# Tuning a minibinder against a Gemmatimonadota four-helix bundle

The target is a four-helix bundle protein from Gemmatimonadota.

Target sequence: MGLRCLPMSSGLRDLRVWQEAVALAADVVRAVRPSIRRETKVVSDAIMTTALSVASHIADGFARPSAAEQRESYLAAKRALLRLESEMAVARQAELFPAGSFGDITARGGQVSRLLTGYLVYLDRQITERDGAGPSPTPSTPPNVTTRDSARVPA

Starting minibinder: SEEVARLRARQTTVLAEAQRLFAQLEREASPTEAEDLRSFARANIGLWRSRIARGEISDEEGARQILQMMEDLRRSLREALERVRAR

Folding the sequences together gives this model.
Amino acid sequence: MGLRCLPMSSGLRDLRVWQEAVALAADVVRAVRPSIRRETKVVSDAIMTTALSVASHIADGFARPSAAEQRESYLAAKRALLRLESEMAVARQAELFPAGSFGDITARGGQVSRLLTGYLVYLDRQITERDGAGPSPTPSTPPNVTTRDSARVPA
Amino acid sequence: SEEVARLRARQTTVLAEAQRLFAQLEREASPTEAEDLRSFARANIGLWRSRIARGEISDEEGARQILQMMEDLRRSLREALERVRAR
Repeated sequence: MGLRCLPMSSGLRDLRVWQEAVALAADVVRAVRPSIRRETKVVSDAIMTTALSVASHIADGFARPSAAEQRESYLAAKRALLRLESEMAVARQAELFPAGSFGDITARGGQVSRLLTGYLVYLDRQITERDGAGPSPTPSTPPNVTTRDSARVPA
Repeated sequence: SEEVARLRARQTTVLAEAQRLFAQLEREASPTEAEDLRSFARANIGLWRSRIARGEISDEEGARQILQMMEDLRRSLREALERVRAR
């Protein structure tokens, strides 16, 4: 049964950065769950929660109607990804999980980061081009200086 | 309202144009050319088509914002297609 056969939100499932973020979170859960015990629980829960939030921020942003709102959510996803990297570094330094537990997770995290950066650059470009076109100047002016004149202001 | 209806009619036009450009780009680009834009376009076009098919209604501001995103994508797809054709 392929992904195309499932009843799901059209669009989000085609978004490469979301697909990679879901795969990243799944990799993290698989790496962490065999070693969940009392002494690893705080770090295990943090790592899994943060990994899930990367995908969640992407999904939330994808449905937003404006580039600015999407940008905010994708920035949140990028921050969550950096937090995940920091939490995994703590786990490695503290030797909480067997050596190699986070195998290729770093490489997939890099791919998610690259894709997020690409979408942020795209969104920033759209926002900048719209601001360059700008709305018409308003005609109103302060009472003592420009109240009676049409407003014309350089960008 | 009349303004929302006008915006939705324009969305339909711009979305159809974006779909046509996307289809041309998909046929003419090599697998790696504009890869991220093509993924972004496929996802957004899919979302917008699904919302229209479901009869989703936006308020006037939301409809304007969605139209702007459609126009942005159409422009980006046109630019990408021009680059592919120029190589």

Every structure and binding outcome here comes from a computer prediction, with nothing measured in the lab.

## 1. Candidate F40A

F40A is predicted to bind far worse than the starting design, our incumbent. On the binder's second helix, F40 rests against the target's Y119 and Y122. Alanine leaves the model unable to place the binder reliably, probably because a methyl group covers too little of those rings.

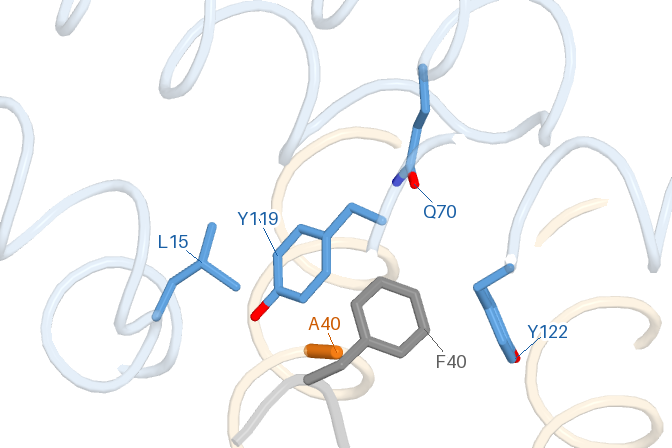
F40A overlaid on the incumbent's pose, with the old side chain gray, the new one orange and target residues L15, Q70, Y119 and Y122 blue. Here and below, any dashes link polar atoms that lie close in one sampled model; the text counts only contacts that most of the models share.

## 2. Candidate D72K

By the score, D72K is far inferior. D72, on the binder's third helix, lies against the target's Q126 and forms a salt bridge with its R130. Lysine would turn that attraction into repulsion, which may explain why no convincing complex emerges.

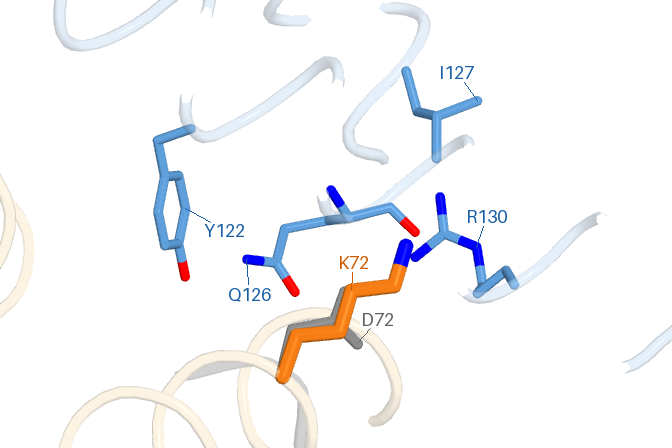
D72K overlaid on the incumbent's pose, near target residues Q126 and R130.

## 3. Candidate F40N

With F40N, predicted binding is much worse. The pose becomes uncertain, as it does with alanine. Small, polar asparagine is presumably a poor substitute for a greasy surface against the target's Y119 and Y122.

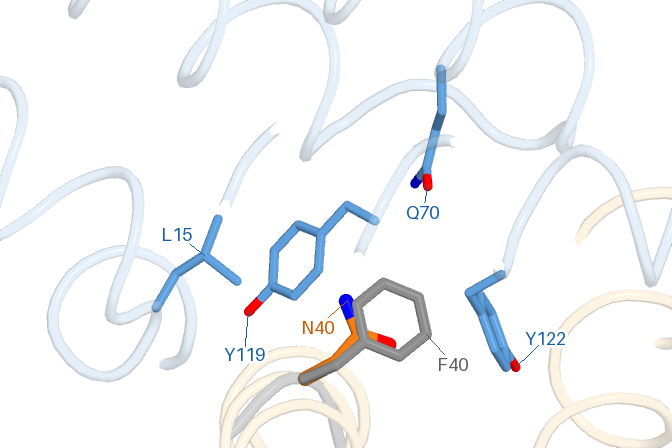
F40N overlaid on the incumbent's pose, beside target residues Y119 and Y122.

## 4. Candidate A43M

A43M is also far inferior by the score. A43, on the binder's second helix, nestles among the target's D14, L15 and F62. Methionine keeps the position hydrophobic but yields no dependable pose, suggesting there is little room to spare.

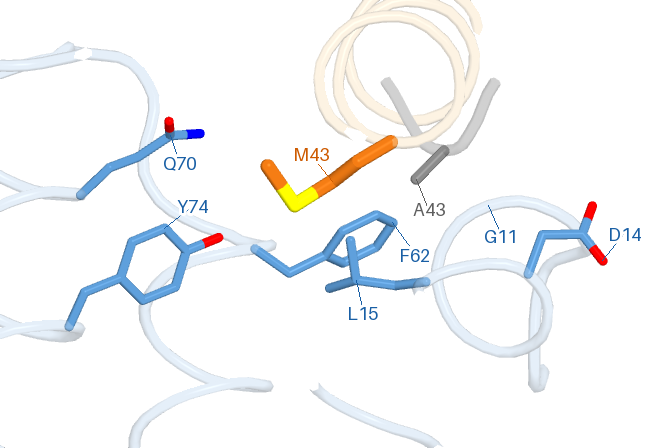
A43M with target residues including D14, L15 and F62.

## 5. Candidate A43F

The model expects A43F to bind much worse. A rigid ring now has to fit where alanine meets the target's D14, L15 and F62, and the binder's placement is again uncertain. Both mutations here point to a size limit.

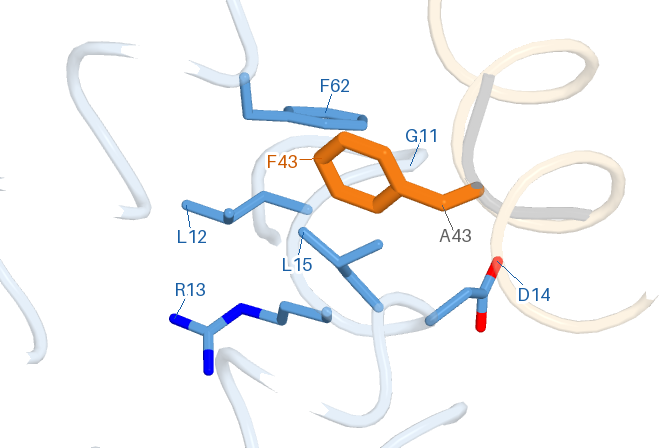
A43F overlaid on the incumbent's pose, among target residues D14, L15 and F62.

## 6. Candidate R75Q

R75Q falls far below the incumbent by the score. From the binder's third helix, R75 hydrogen-bonds to the target's Q126 and pairs with its E129. Glutamine can still hydrogen-bond, but no trustworthy pose remains, so arginine's charge or reach probably matters.

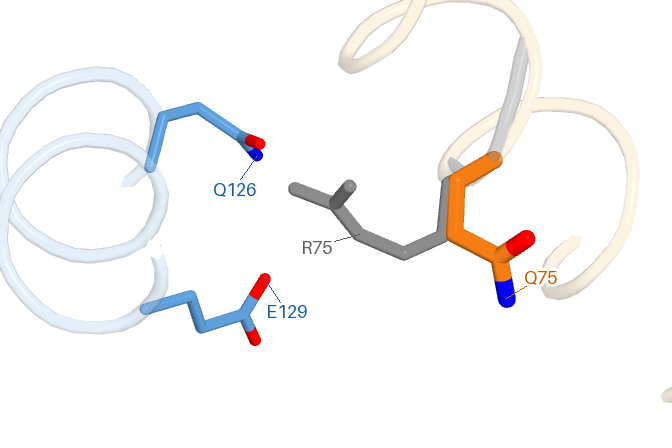
R75Q overlaid on the incumbent's pose, facing target residues Q126 and E129.

## 7. Candidate L37Y

Predicted binding is far worse for L37Y. L37, on the binder's second helix, leans on the target's Y122. The tyrosine variant has no well-defined pose, perhaps because its longer, flatter side chain cannot occupy leucine's space.

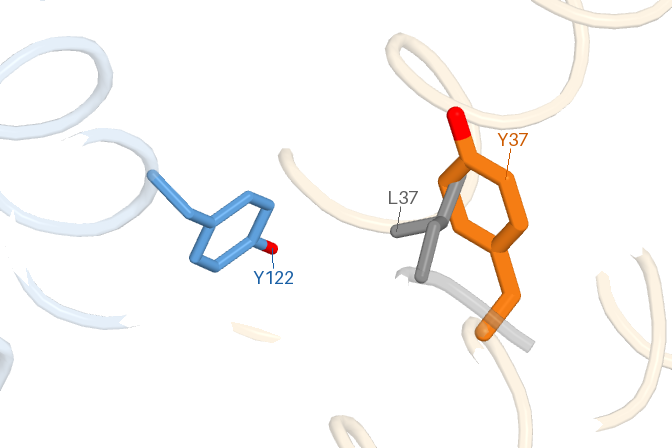
L37Y overlaid on the incumbent's pose, next to target residue Y122.

## 8. Candidate N44L

N44L proves much inferior by the score. N44, on the binder's second helix, only grazes the target's F62 and Q70, yet leucine leaves the docking in doubt. Such light contacts do not explain the loss, though asparagine's polarity may matter.

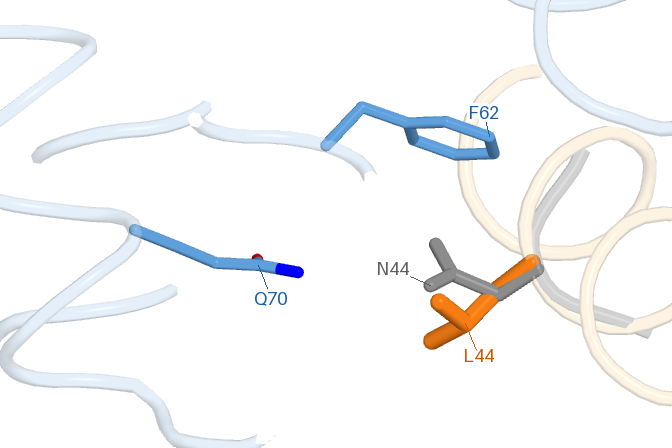
N44L overlaid on the incumbent's pose, near target residues F62 and Q70.

## 9. Candidate S39H

S39H is predicted to bind far worse. The binder's S39, also on the second helix, hydrogen-bonds to the target backbone at D14 and R16. A small hydroxyl suits such a close approach, while histidine, which gives no reliable pose, is likely too bulky.

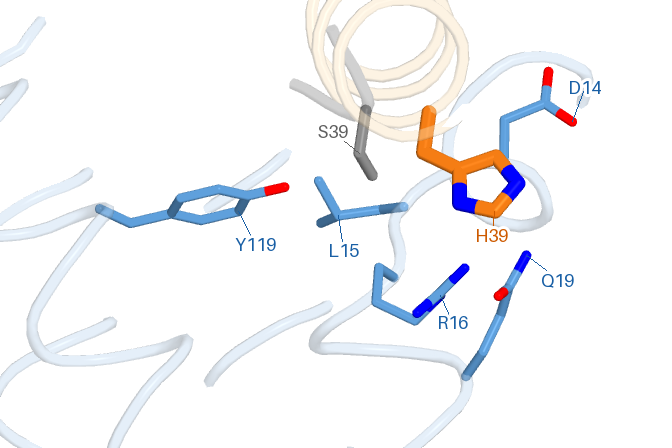
S39H overlaid on the incumbent's pose, alongside target residues D14, L15 and R16.

## 10. Candidate G46A

G46A is predicted to bind better and becomes the incumbent. Glycine at this spot on the binder's second helix brushes the target's S10 and G11, and alanine adds a light touch on its D14. With so little new contact, the benefit may come from alanine's greater preference for helices.

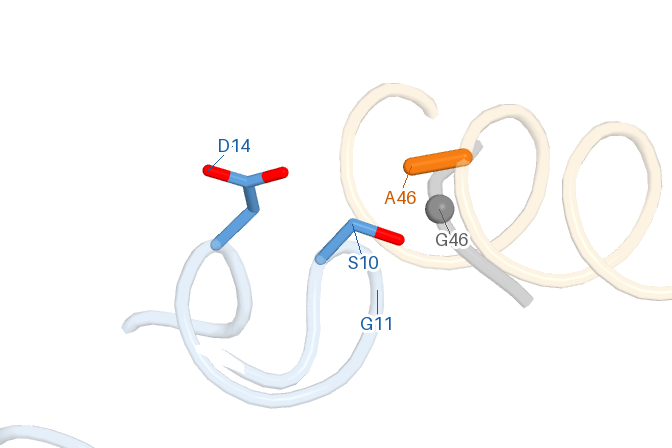
G46A opposite target residues S10, G11 and D14.

## 11. Candidate E79Y

Added to the new incumbent, E79Y is inferior by the score. E79, on the binder's third helix, forms a salt bridge with the target's R125, whereas tyrosine finds no lasting partner. The binder's A43 gains contact with the target's G11, but that apparently cannot offset the lost charge pair.

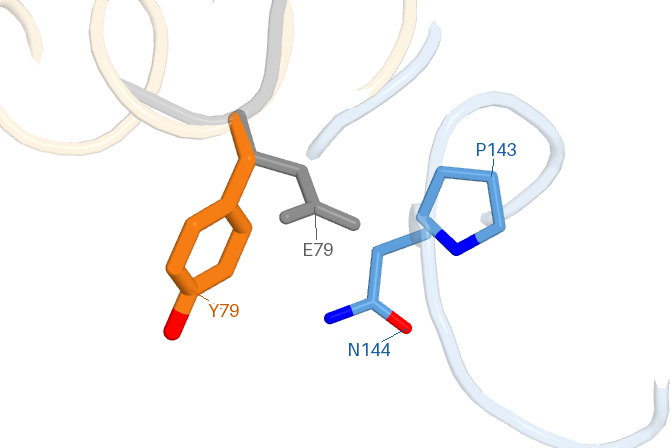
E79Y with the old binder overlaid on the new pose, near target residues P143 and N144.

## 12. Candidate S76N

The prediction for S76N is much worse binding. S76, on the binder's third helix, hydrogen-bonds to the target's Q126 in the starting design but only skims its Y122 and Q126 in the incumbent. Asparagine leaves the pose unresolved. Crowding is possible, though these faint contacts give no clear explanation.

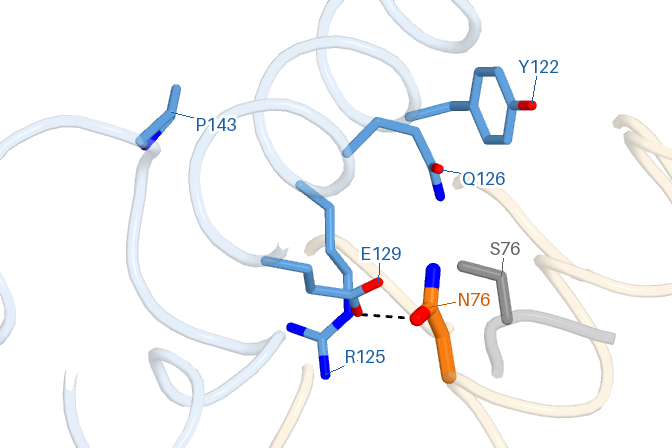
S76N with target residues including Y122 and Q126.

## 13. Candidate R83I

R83I is predicted to bind worse. Near the end of the binder's third helix, neither side chain holds a consistent contact with the target. The binder's R75 even loses a close approach to the target's like-charged R130, so the contacts do not account for the decline.

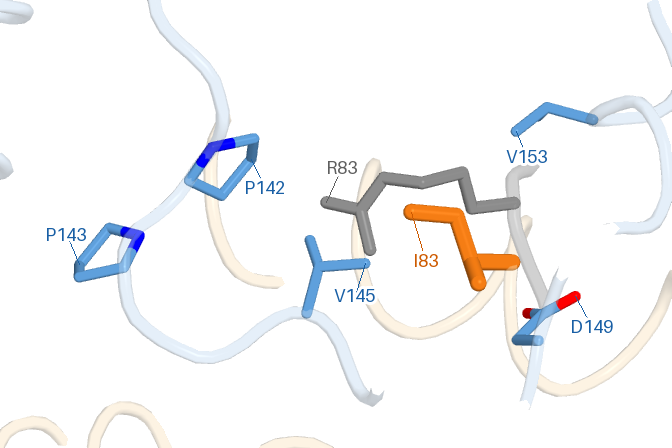
R83I with target residues including P142, P143 and V145.

## 14. Candidate L47K

L47K is superior by the score and joins G46A in the incumbent. Leucine here, on the binder's second helix, sits against the target's F62. Lysine keeps that packing and adds a hydrogen bond to the F62 backbone, so its carbon chain and polar tip probably both contribute. The like-charge approach between binder R75 and target R130 also disappears, though it does so with R83I too.

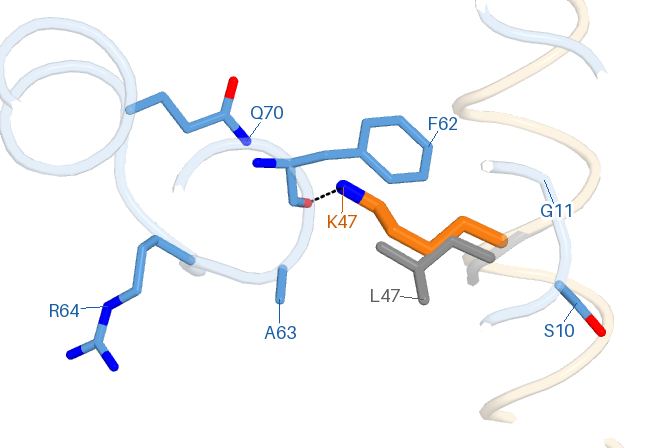
L47K beside target residues F62, A63 and R64.

## 15. Candidate E79P

E79P is expected to bind far worse than this incumbent. It removes the acid that pairs with the target's R125, and the model finds no credible pose. Proline may also distort the binder's third helix, which would explain a steeper fall than with tyrosine.

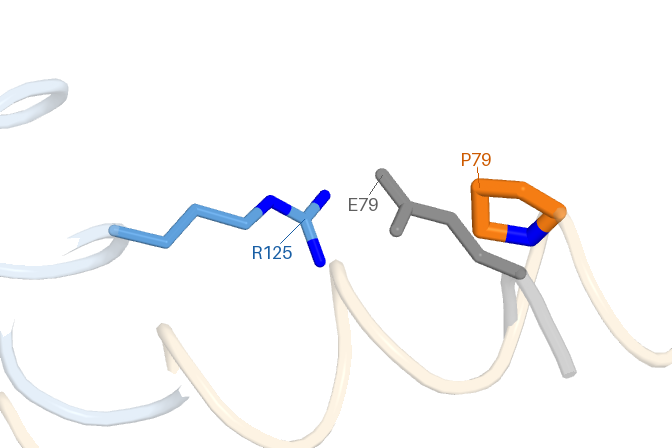
E79P overlaid on the incumbent's pose, facing target residue R125.

## 16. Candidate F40I

F40I is predicted to bind better and is carried forward. In the incumbent, the binder's F40 packs against the target's Y119 but no longer its Y122. Isoleucine engages both, and the binder's N44 now packs against the target's F62. Taken with the alanine and asparagine results, this suggests the site needs a substantial hydrophobic side chain, which need not be aromatic.

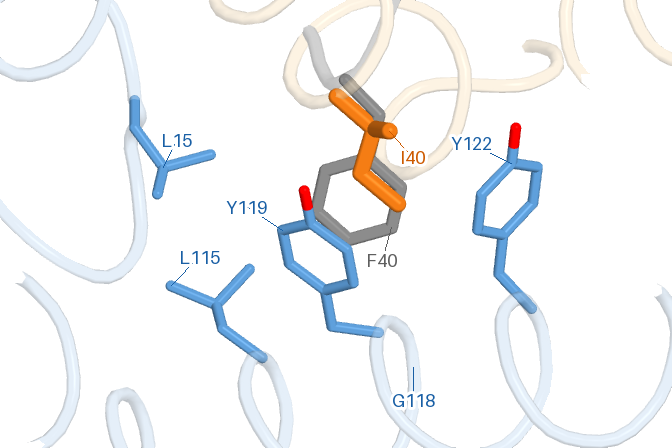
F40I with target residues including Y119 and Y122.

## What this target wants

The best design combines G46A, L47K and F40I, and is predicted to bind far better than the start, with a confidently modelled interface.

Final minibinder: SEEVARLRARQTTVLAEAQRLFAQLEREASPTEAEDLRSIARANIAKWRSRIARGEISDEEGARQILQMMEDLRRSLREALERVRAR

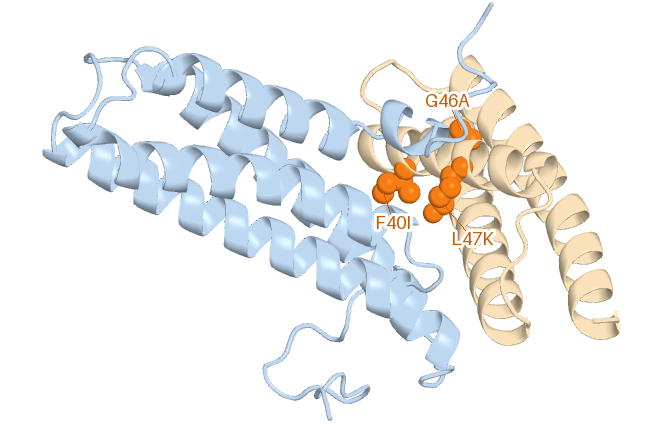
The final complex, with the target pale blue, the binder pale orange and the mutated side chains as orange spheres.

On the binder's second helix, the predictions favor aliphatic side chains against the target's tyrosines: I40 on Y119 and Y122, and L37 on Y122. Close approaches suit small residues, with S39 at the target's R16 backbone, A43 among its D14, L15 and F62, and alanine over glycine at binder position 46. Around the target's F62, side chains that both pack and hydrogen-bond do well. In the final model, binder K47 bonds to that residue's backbone and binder N44 to the target's Y119.

On the third helix, the predictions favor complementary charges: D72 with the target's R130, R75 with its E129, and E79 with its R125. Binder S76 adds a hydrogen bond to the target's Q126. The binder's Q65, I66 and M69 cover the target's P65–Q70 stretch, and its E35 and D36 pair with the target's R16 and R114, but no candidate tests these positions.

The predictions argue against extra bulk at binder positions 37, 39, 43 and 76, a small or polar residue at 40, leucine at 44 and isoleucine at 83. They also disfavor removing or reversing the charges at 72, 75 and 79, especially with a proline inside the helix.